The target is a monooxygenase from Pseudomonadota, possibly a single domain of it.

Target sequence: MGKAMSQQSVFQDNKHHVCLELMKGEVADAVLEAIRECNNDVKVSNLPGFLVIEVPDRLEVSAESVCDHLGRSGWVMTDLNEIMAAFAGQIEIYTEQDLVLSRLKV

Starting minibinder: QDYERGYNPKQIKKYFELYEEAAEKGDEESVRQLLEVLIEAAKYVEFTPEEQALYDKVLEENQ

A model of the two together, with the target as the first chain:
Amino acid sequence: MGKAMSQQSVFQDNKHHVCLELMKGEVADAVLEAIRECNNDVKVSNLPGFLVIEVPDRLEVSAESVCDHLGRSGWVMTDLNEIMAAFAGQIEIYTEQDLVLSRLKV
Amino acid sequence: QDYERGYNPKQIKKYFELYEEAAEKGDEESVRQLLEVLIEAAKYVEFTPEEQALYDKVLEENQ
């Protein structure tokens, strides 16, 4: 058999994590720090151009916390659309004030 | 309707731009990562005609 290919996937199979992929930059850094304040066991990894944030089961973050880390007011959670490339999990809350992602129960 | 992964359609083209940049630099690890990203995205997202043409080119380059 000539199949010798061993490949490491970018996507790790973990049905117990939620994921948020953000374009790198000032806002992504602030969002990451806000997430780290409010969540446990935050894992961060990199793709070219993107920051990948993973949290077990549930990720929550407030616009207030993001603003604190940005050092300015006026940023709302729905502005995340400007830099968010992808997510994994169920969007439970997505308002100007808050984002909550969770894993679906199967 | 709840999806395992969701993608922002406004940011799909950025994956292609980064793929091209990595390919031009000979950054084979980034090319591999972005190829996997694009293949996964294709499972969940309908590409625009422009994006589909880019995707077809990417697949051809990695035959």
């Amino acid at each position: 058999m000539g199949k010798a290919m061993s490949q490491q996937s970018v996507f790790q199979d973990n049905k117990h994590h939620v994921c948020l992929e953000l374009m790198k930059g000032e806002v992504a850094d602030a969002v990451l720090e806000a997430i780290r304040e409010c969540n446990n066991d935050v894992k961060v990894s990199n793709l070219p151009g993107f920051l990948v944030i993973e949290v077990p089961d549930r990720l929550e973050v407030s616009a207030e916390s993001v603003c604190d880390h940005l050092g300015r007011s006026g940023w709302v959670m729905t502005d995340l659309n400007e830099i968010m490339a992808a997510f994994a999990g169920q969007i439970e809350i997505y308002t100007e004030q808050d984002l909550v992602l969770s894993r679906l129960k199967v | 309707q709840d999806y395992e992964r969701g993608y922002n359609p406004k940011q799909i083209k950025k994956y292609f731009e980064l793929y091209e940049e990595a390919a031009e630099k000979g950054d084979e690890e980034s090319v591999r990562q972005l190829l996997e990203v694009l293949i996964e995205a294709a499972k969940y997202v309908e590409f625009t005609p422009e994006e589909q043409a880019l995707y077809d080119k990417v697949l051809e380059e990695n035959q």

All structures here are computer models, and every effect on binding is predicted from them rather than measured.

## Variant 1

Relative to the starting design, E4G/Q11K/L18V is predicted to strengthen the association with the target. In the binder's first helix, Lys11 keeps the glutamine's contacts with target Met23 and Ala85 and its hydrogen bond to the Glu82 backbone, and its long side chain also reaches Ile83. Val18 adds target Pro48 to the existing Phe50 contact. In the binder's N-terminal loop, Gly4 preserves a backbone hydrogen bond with target Gly89.

Broader nonpolar contact may explain the gain, though no single replacement can be credited. This variant becomes the baseline, the design on which further replacements are made.

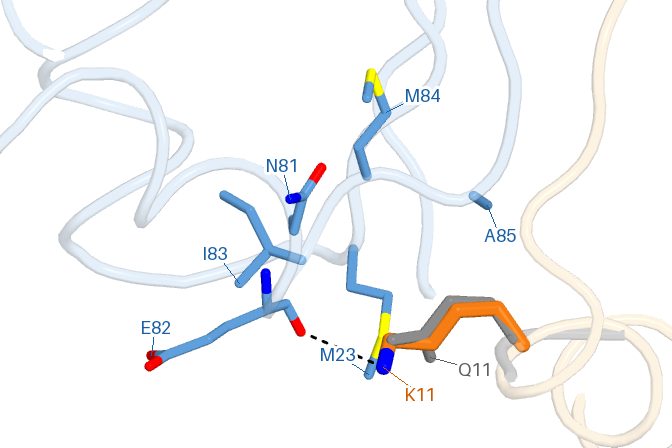
Q11K near target Met23, Glu82, Ile83 and Ala85, with the old side chain gray, the new one orange and target residues blue. Each close-up shows one of several predicted models, with close polar atoms joined by dashes; a bond that most other predictions lack is treated as absent in the text.

## Variant 2

For Y15L/Q33W/V37L, the predicted verdict is a greatly impaired binder. No reliable bound arrangement emerges, so only the old contacts offer clues. Binder Tyr15 hydrogen-bonds to target Glu21 and lies against Phe50 and Ala85, and leucine has neither its hydroxyl nor its ring. In the binder's second helix, Gln33 and Val37 both meet target Val10 and Leu47, where larger side chains may not fit.

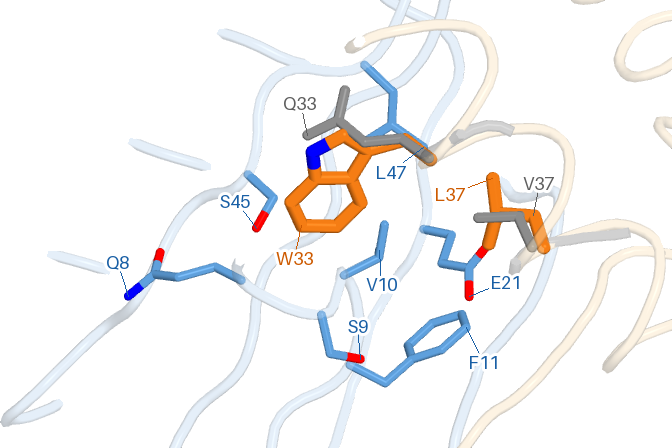
Q33W and V37L near target Val10, Phe11 and Leu47, with the variant laid onto the baseline's pose.

## Variant 3

Taken together, Q1Y/K11H/Y15W appears in the model to disfavor binding strongly. The binder's placement is again uncertain. Its Gln1 has no steady contact to lose, but histidine lacks the reach of Lys11, and tryptophan is bulkier than Tyr15 and lacks the hydroxyl that bonds to target Glu21. Either could disturb the first helix's fit around target Ala85.

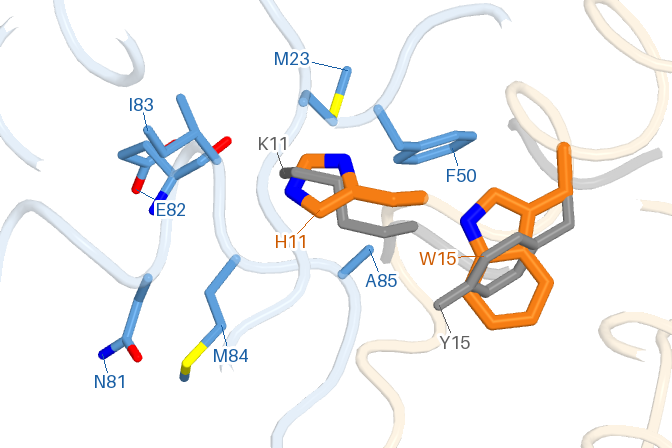
K11H and Y15W near target Met23, Phe50 and Ala85.

## Variant 4

Introduced into the baseline, G6E/K14R/L34F produces a predicted loss in binding. Binder Glu6 retains the backbone hydrogen bond with target Phe87 and now rests against that residue, while Arg14 meets target Phe50 as the lysine did. Binder Phe34 adds Phe50 to the leucine's partners, target Leu47 and Pro48.

Meanwhile, binder Val18 loses target Phe50, Ser30 loses Pro48, and Arg5 loses Ala88. Those losses may matter, as may placing a charge beside the nonpolar Phe87.

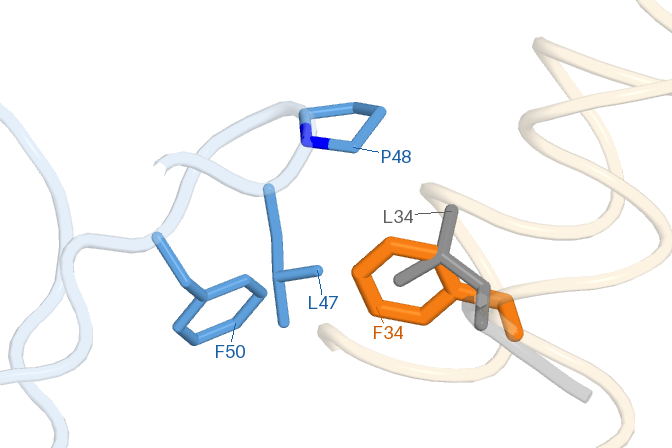
L34F beside target Leu47, Pro48 and Phe50.

## Variant 5

Compared with the baseline, R5Y/Q33W/E36T is expected to weaken the association greatly. The model cannot place this binder with confidence. In the baseline, Arg5 forms a salt bridge with target Glu21 and touches Phe11 and Ala88, and neutral tyrosine cannot supply that charge pairing. Threonine is probably too short for the bonds binder Glu36 makes with the target's Ser9–Phe11 loop, and the bulky Trp33 is again a suspect.

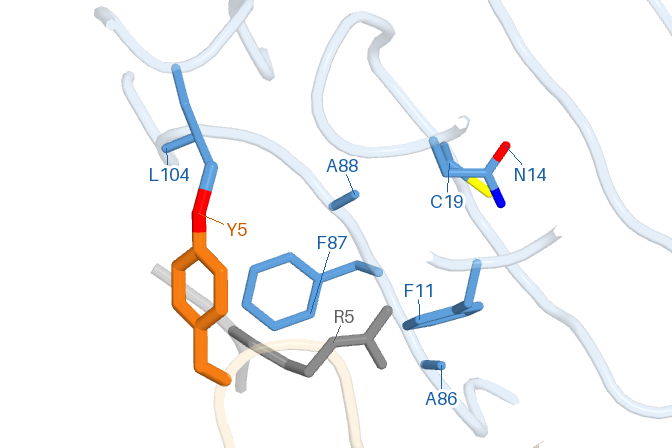
R5Y near target Phe11, Cys19, Ala86 and Ala88.

## Variant 6

G4L/R5M/R32Q is predicted to be a much poorer binder. Its Leu4 keeps the backbone bond and gains side-chain contact with target Phe87, Gly89 and Gln90. Binder Met5 still touches target Phe11 but gives up Ala88 and the Glu21 salt bridge. Binder Gln32 loses the arginine's hold on target Gln7 and Gln8, and Glu36 lets go of target Ser9.

The added packing does not appear to compensate, and losing the charge at position 5 is a plausible cause.

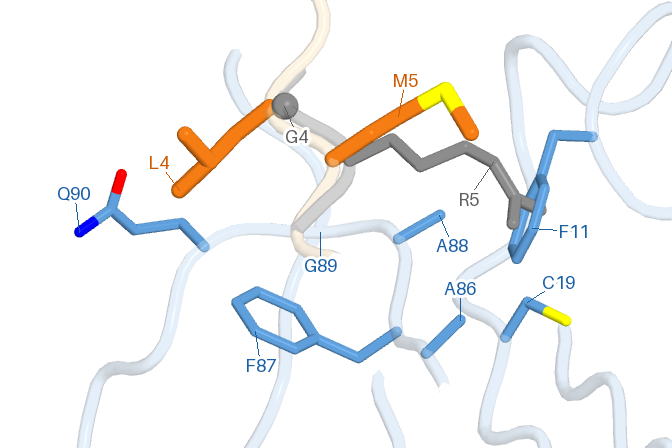
R5M and G4L near target Phe11, Phe87, Gly89 and Gln90.

## Variant 7

As a set, L34F/E36D/E40L appears binding-neutral in the model. Binder Phe34 again reaches target Phe50 as Val18 loses it. The shorter Asp36 abandons the target's Ser9–Phe11 loop and only grazes Met5. Binder Leu40 trades target Phe11 for Gln12 and Asp13, and binder Tyr44 gains a hydrogen bond to Asp13.

Either these new contacts compensate, or the Glu36 network contributes less than its appearance suggests. The baseline is kept.

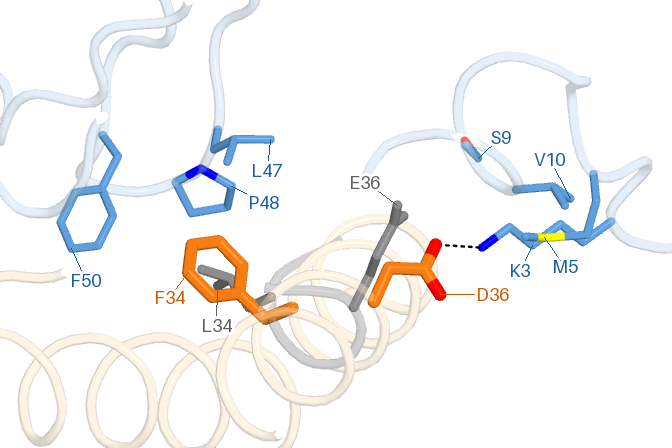
E36D and L34F near target Met5, Ser9, Val10, Pro48 and Phe50.

## Variant 8

Added to the baseline, Q1Y/D2F/E36F brings a large predicted loss in binding. Binder Tyr1 and Phe2 engage target Val106 and Leu104, where the old residues had no steady partner. Binder Phe36 meets target Gln7 and Phe11, but its side chain cannot form the glutamate's hydrogen bonds. Binder Arg5 also loses target Phe11, Val18 loses Phe50, and Arg32 loses its bond to Gln8.

Variant 7 tolerates similar losses, so the contacts do not readily explain this drop.

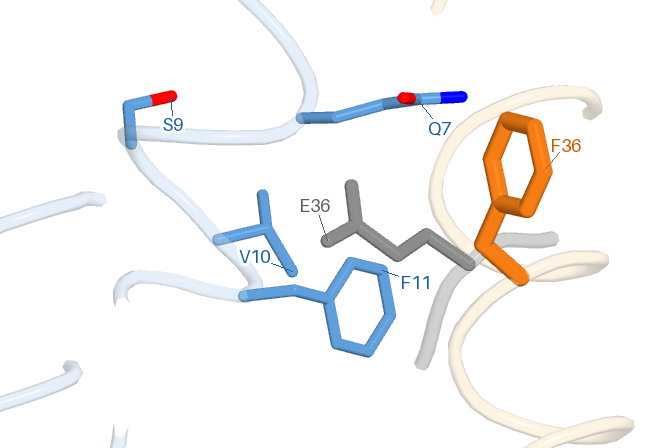
E36F near target Gln7, Ser9, Val10 and Phe11.

## Variant 9

Relative to the baseline, D2R/G6I/L34M is predicted to tighten the association. Binder Ile6 keeps the backbone hydrogen bond with target Phe87 and lays a branched hydrophobic side chain against it. Such a side chain suits both an aromatic neighbor and strand-like backbone pairing. Binder Arg2, like the aspartate, has no steady contact, and Met34 keeps target Pro48 but releases Leu47. Nearby, binder Arg5 shifts from target Ala88 to Ala86, and Tyr15 settles against Glu21.

Ile6 is the most visible explanation, although its effect is not isolated. This variant becomes the baseline.

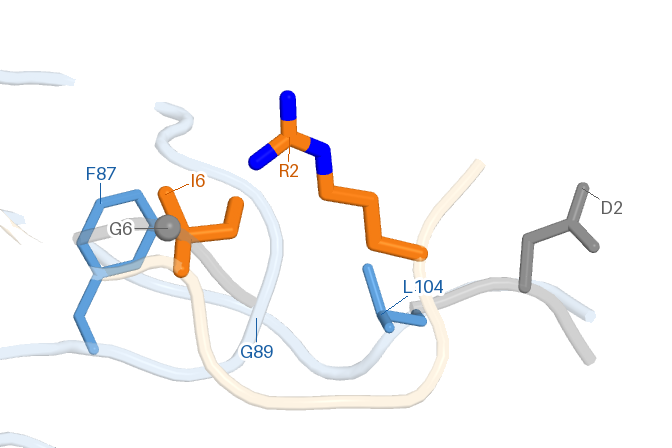
G6I and D2R near target Phe87, Gly89 and Leu104.

## Variant 10

The computed verdict on N8L/I12V/A41I is an equivalent binder. In the binder's loop, Leu8 gives up the asparagine's hydrogen bonds to the backbone of target Asn81 and Met84. It keeps its backbone bond with Ala85 and nestles against Met84, Ala85 and Phe87, so packing may stand in for polar bonding. Binder Arg5 also gains a salt bridge with target Glu54. Binder positions 12 and 41 make no steady target contact before or after. The baseline stays.

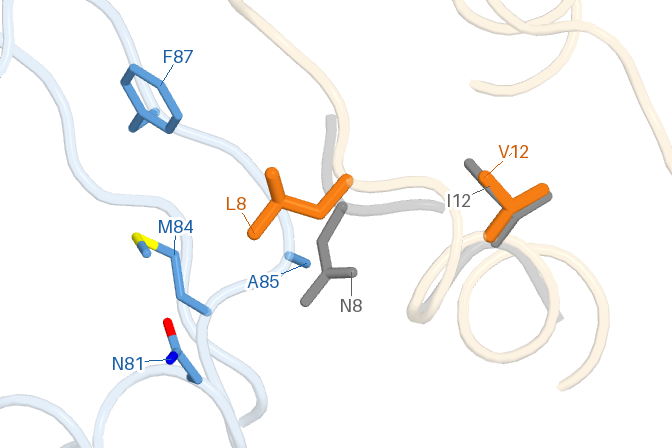
N8L and I12V, with target Asn81, Met84, Ala85 and Phe87.

## Variant 11

Taken together, Y3V/Y7D/V37A is predicted to disfavor binding sharply. No dependable complex emerges. Each replacement shrinks a binder side chain that covers nonpolar target surface: Tyr3 on Val106, Tyr7 on Ala86, and Val37 on Phe11 and Leu47. Asp7 also puts a charge in place of a ring. The damage may be cumulative.

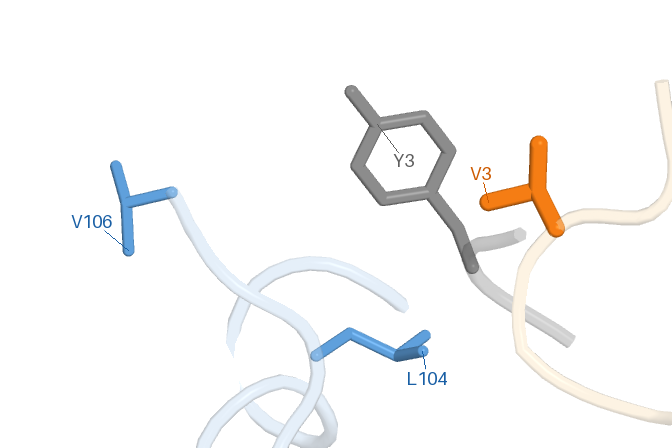
Y3V near target Leu104 and Val106.

## Variant 12

Introduced into the baseline, N8R/K11E/E36R causes a steep predicted loss in binding. The bound position is unresolved here too. Arginine may be too long for the site binder Asn8 occupies beside target Asn81 and Met84. Binder Glu11 brings a negative charge near target Glu82, whose backbone accepts a hydrogen bond from the lysine. Arg36 reverses the binder's charge beside the target's Ser9–Phe11 loop.

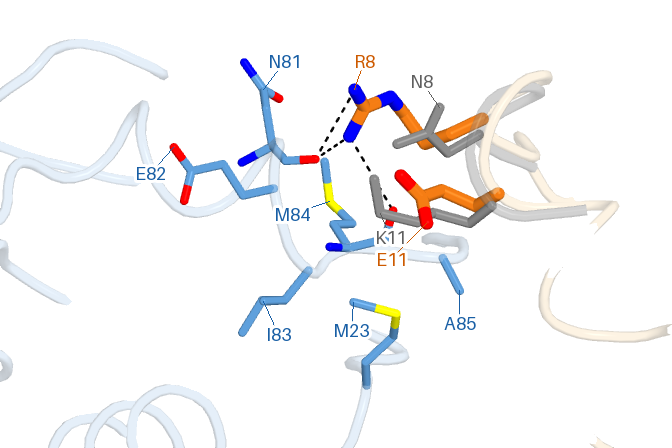
K11E and N8R near target Asn81, Glu82, Met84 and Ala85.

## Variant 13

Against the baseline, K14V/R32L/Q33V is expected to leave the association essentially unaltered. Binder Val14 touches target Met23 and Phe50 just as the lysine does, suggesting that this site uses the hydrocarbon portion more than the charge. Binder Leu32 moves from target Gln7 to Gly2, while Val33 keeps Pro48 and exchanges Val10 for Met5. Binder Val37 loses target Leu47 without evident net cost. The variant is not carried forward.

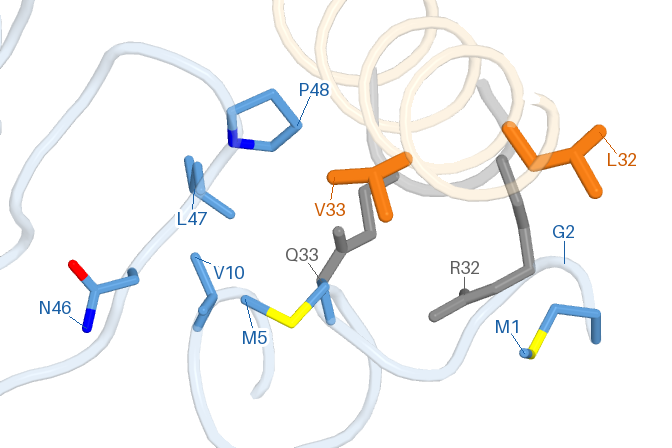
Q33V and R32L near target Gly2, Met5, Val10 and Pro48.

## Variant 14

Q1S/Y3P/E40D is modelled as a comparable binder. Its Ser1 has no steady partner, and Pro3 only brushes target Leu104 in place of the tyrosine's contact with Val106. Binder Asp40 still reaches target Phe11. The binder's N-terminal tip thus seems to matter little, which points toward positions 7 and 37 in variant 11. The baseline is unchanged.

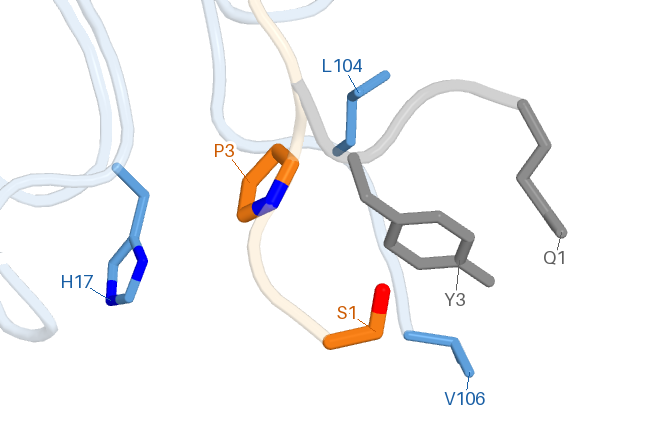
Y3P and Q1S near target Leu104 and Val106.

## Variant 15

In combination, Q1M/N8S/V18I appears in the model to disfavor binding heavily. Binder Met1 has no steady contact, and Ile18 retains target Pro48 and Phe50. Binder Ser8 keeps its hold on target Ala85 but loses the hydrogen bonds to Asn81 and Met84, without the extra packing that leucine provides in variant 10.

An underfilled site is one possible cause. The larger Ile18 could also contribute, since binder Lys14, a helical turn away, loses target Met23.

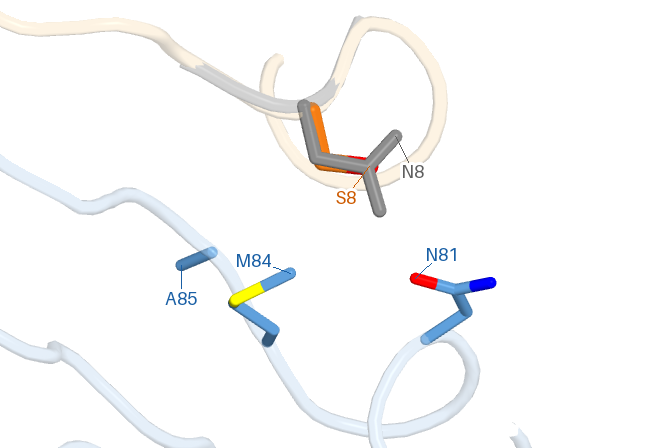
N8S beside target Asn81, Met84 and Ala85.

## Variant 16

Placed in the baseline, R5K/N8L/E36I produces a large computed loss in binding. The binder shifts on the target. Its Lys5, although still positive, loses the Glu21 salt bridge and only skims target Gly89 and Leu104. Binder Leu8 takes over the backbone pairing with target Phe87 from Ile6, so the loop slips out of register. Binder Ile36 leaves the target's Ser9–Phe11 loop for Gln7 and Gln8.

Because Leu8 is tolerated in variant 10, suspicion falls on the other replacements, particularly the loss of arginine's reach and broad charged tip.

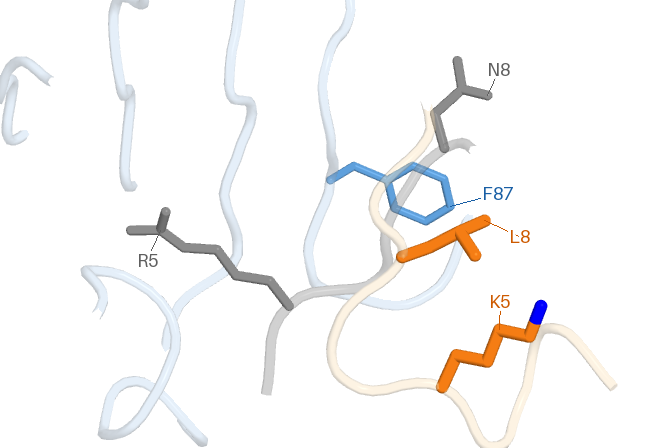
R5K and N8L with target Phe87, the old binder laid onto the new pose.

## Variant 17

Relative to the baseline, I6A/Y15F/E36D is predicted to weaken the association. Binder Phe15 keeps target Phe50 and Ala85 but, lacking a hydroxyl, loses Glu21. Binder Ala6 still bonds to and touches target Phe87, though with less surface to offer. Binder Asp36 retains only a faint contact with target Phe11. Since variant 7 accommodates that aspartate, positions 6 and 15 are the likelier causes.

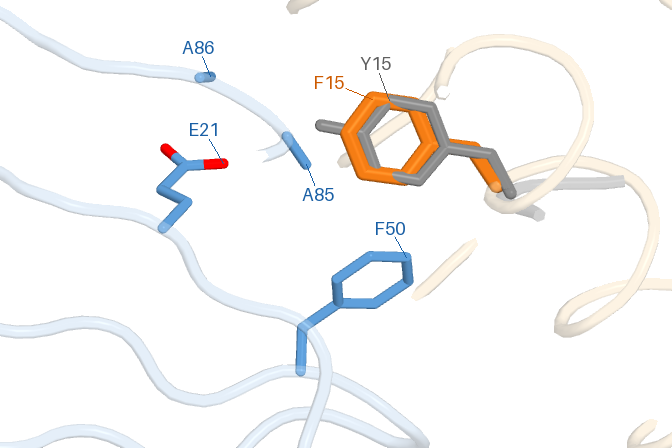
Y15F near target Glu21, Phe50 and Ala85.

## Variant 18

For Q1M/I6F/E36Q, the predicted verdict is an equivalent binder. Its Phe6 preserves both the backbone bond and the packing with target Phe87, consistent with a preference for a large hydrophobic residue. Binder Met1 and Gln36 have no steady contacts, while Met34 gains target Phe50 and Gly4 regains its bond with Gly89. Once more the Glu36 network disappears without a net penalty, and the baseline stands.

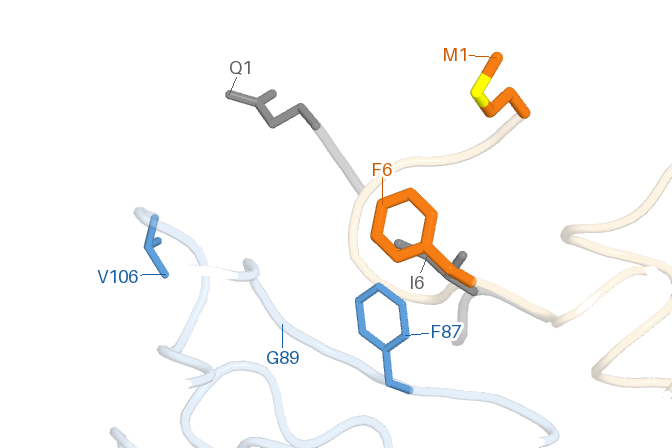
I6F and Q1M near target Phe87, Gly89 and Val106.

## What the predictions favor

The best design is variant 9, which carries D2R/E4G/G6I/Q11K/L18V/L34M. It has a confidently modelled interface and is predicted to bind far better than the starting design.

Final sequence: QRYGRIYNPKKIKKYFEVYEEAAEKGDEESVRQMLEVLIEAAKYVEFTPEEQALYDKVLEENQ

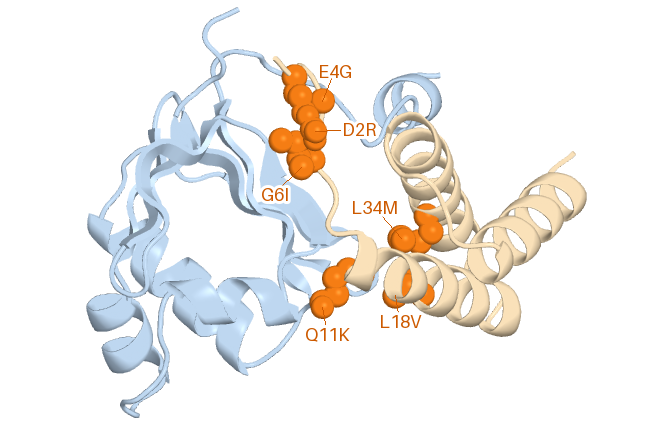
The whole final complex, with the target pale blue, the binder pale orange and side chains that differ from the start as orange spheres.

The predictions favor a binder loop whose backbone pairs with the target strand at Ala85 and Phe87. Binder position 6 does best with a large hydrophobic side chain, isoleucine or phenylalanine. Position 8 suits asparagine, or leucine if the register holds. Binder Arg5 and Tyr15 both engage target Glu21, and every variant replacing either fares worse, even with lysine or phenylalanine.

Around them, the models favor covering nonpolar target surface with binder Tyr7 on Ala86, Lys11 across Met23, Ile83 and Ala85, Val18 and Met34 at Pro48, and Val37 against Phe11 and Leu47. Binder positions 1, 3, 14, 32 and 40 are more forgiving. Position 36 accepts glutamine and, in one setting, aspartate, although its other replacements all occur in much poorer variants.

Because the replacements come in groups, the warnings are inferences. The predictions argue against tryptophan at binder position 33, resizing Val37, serine or arginine at 8, histidine or glutamate at 11, and acidic residues at 6 or 7. Above all, they discourage adding peripheral packing at the expense of the Glu21 interactions or the backbone register.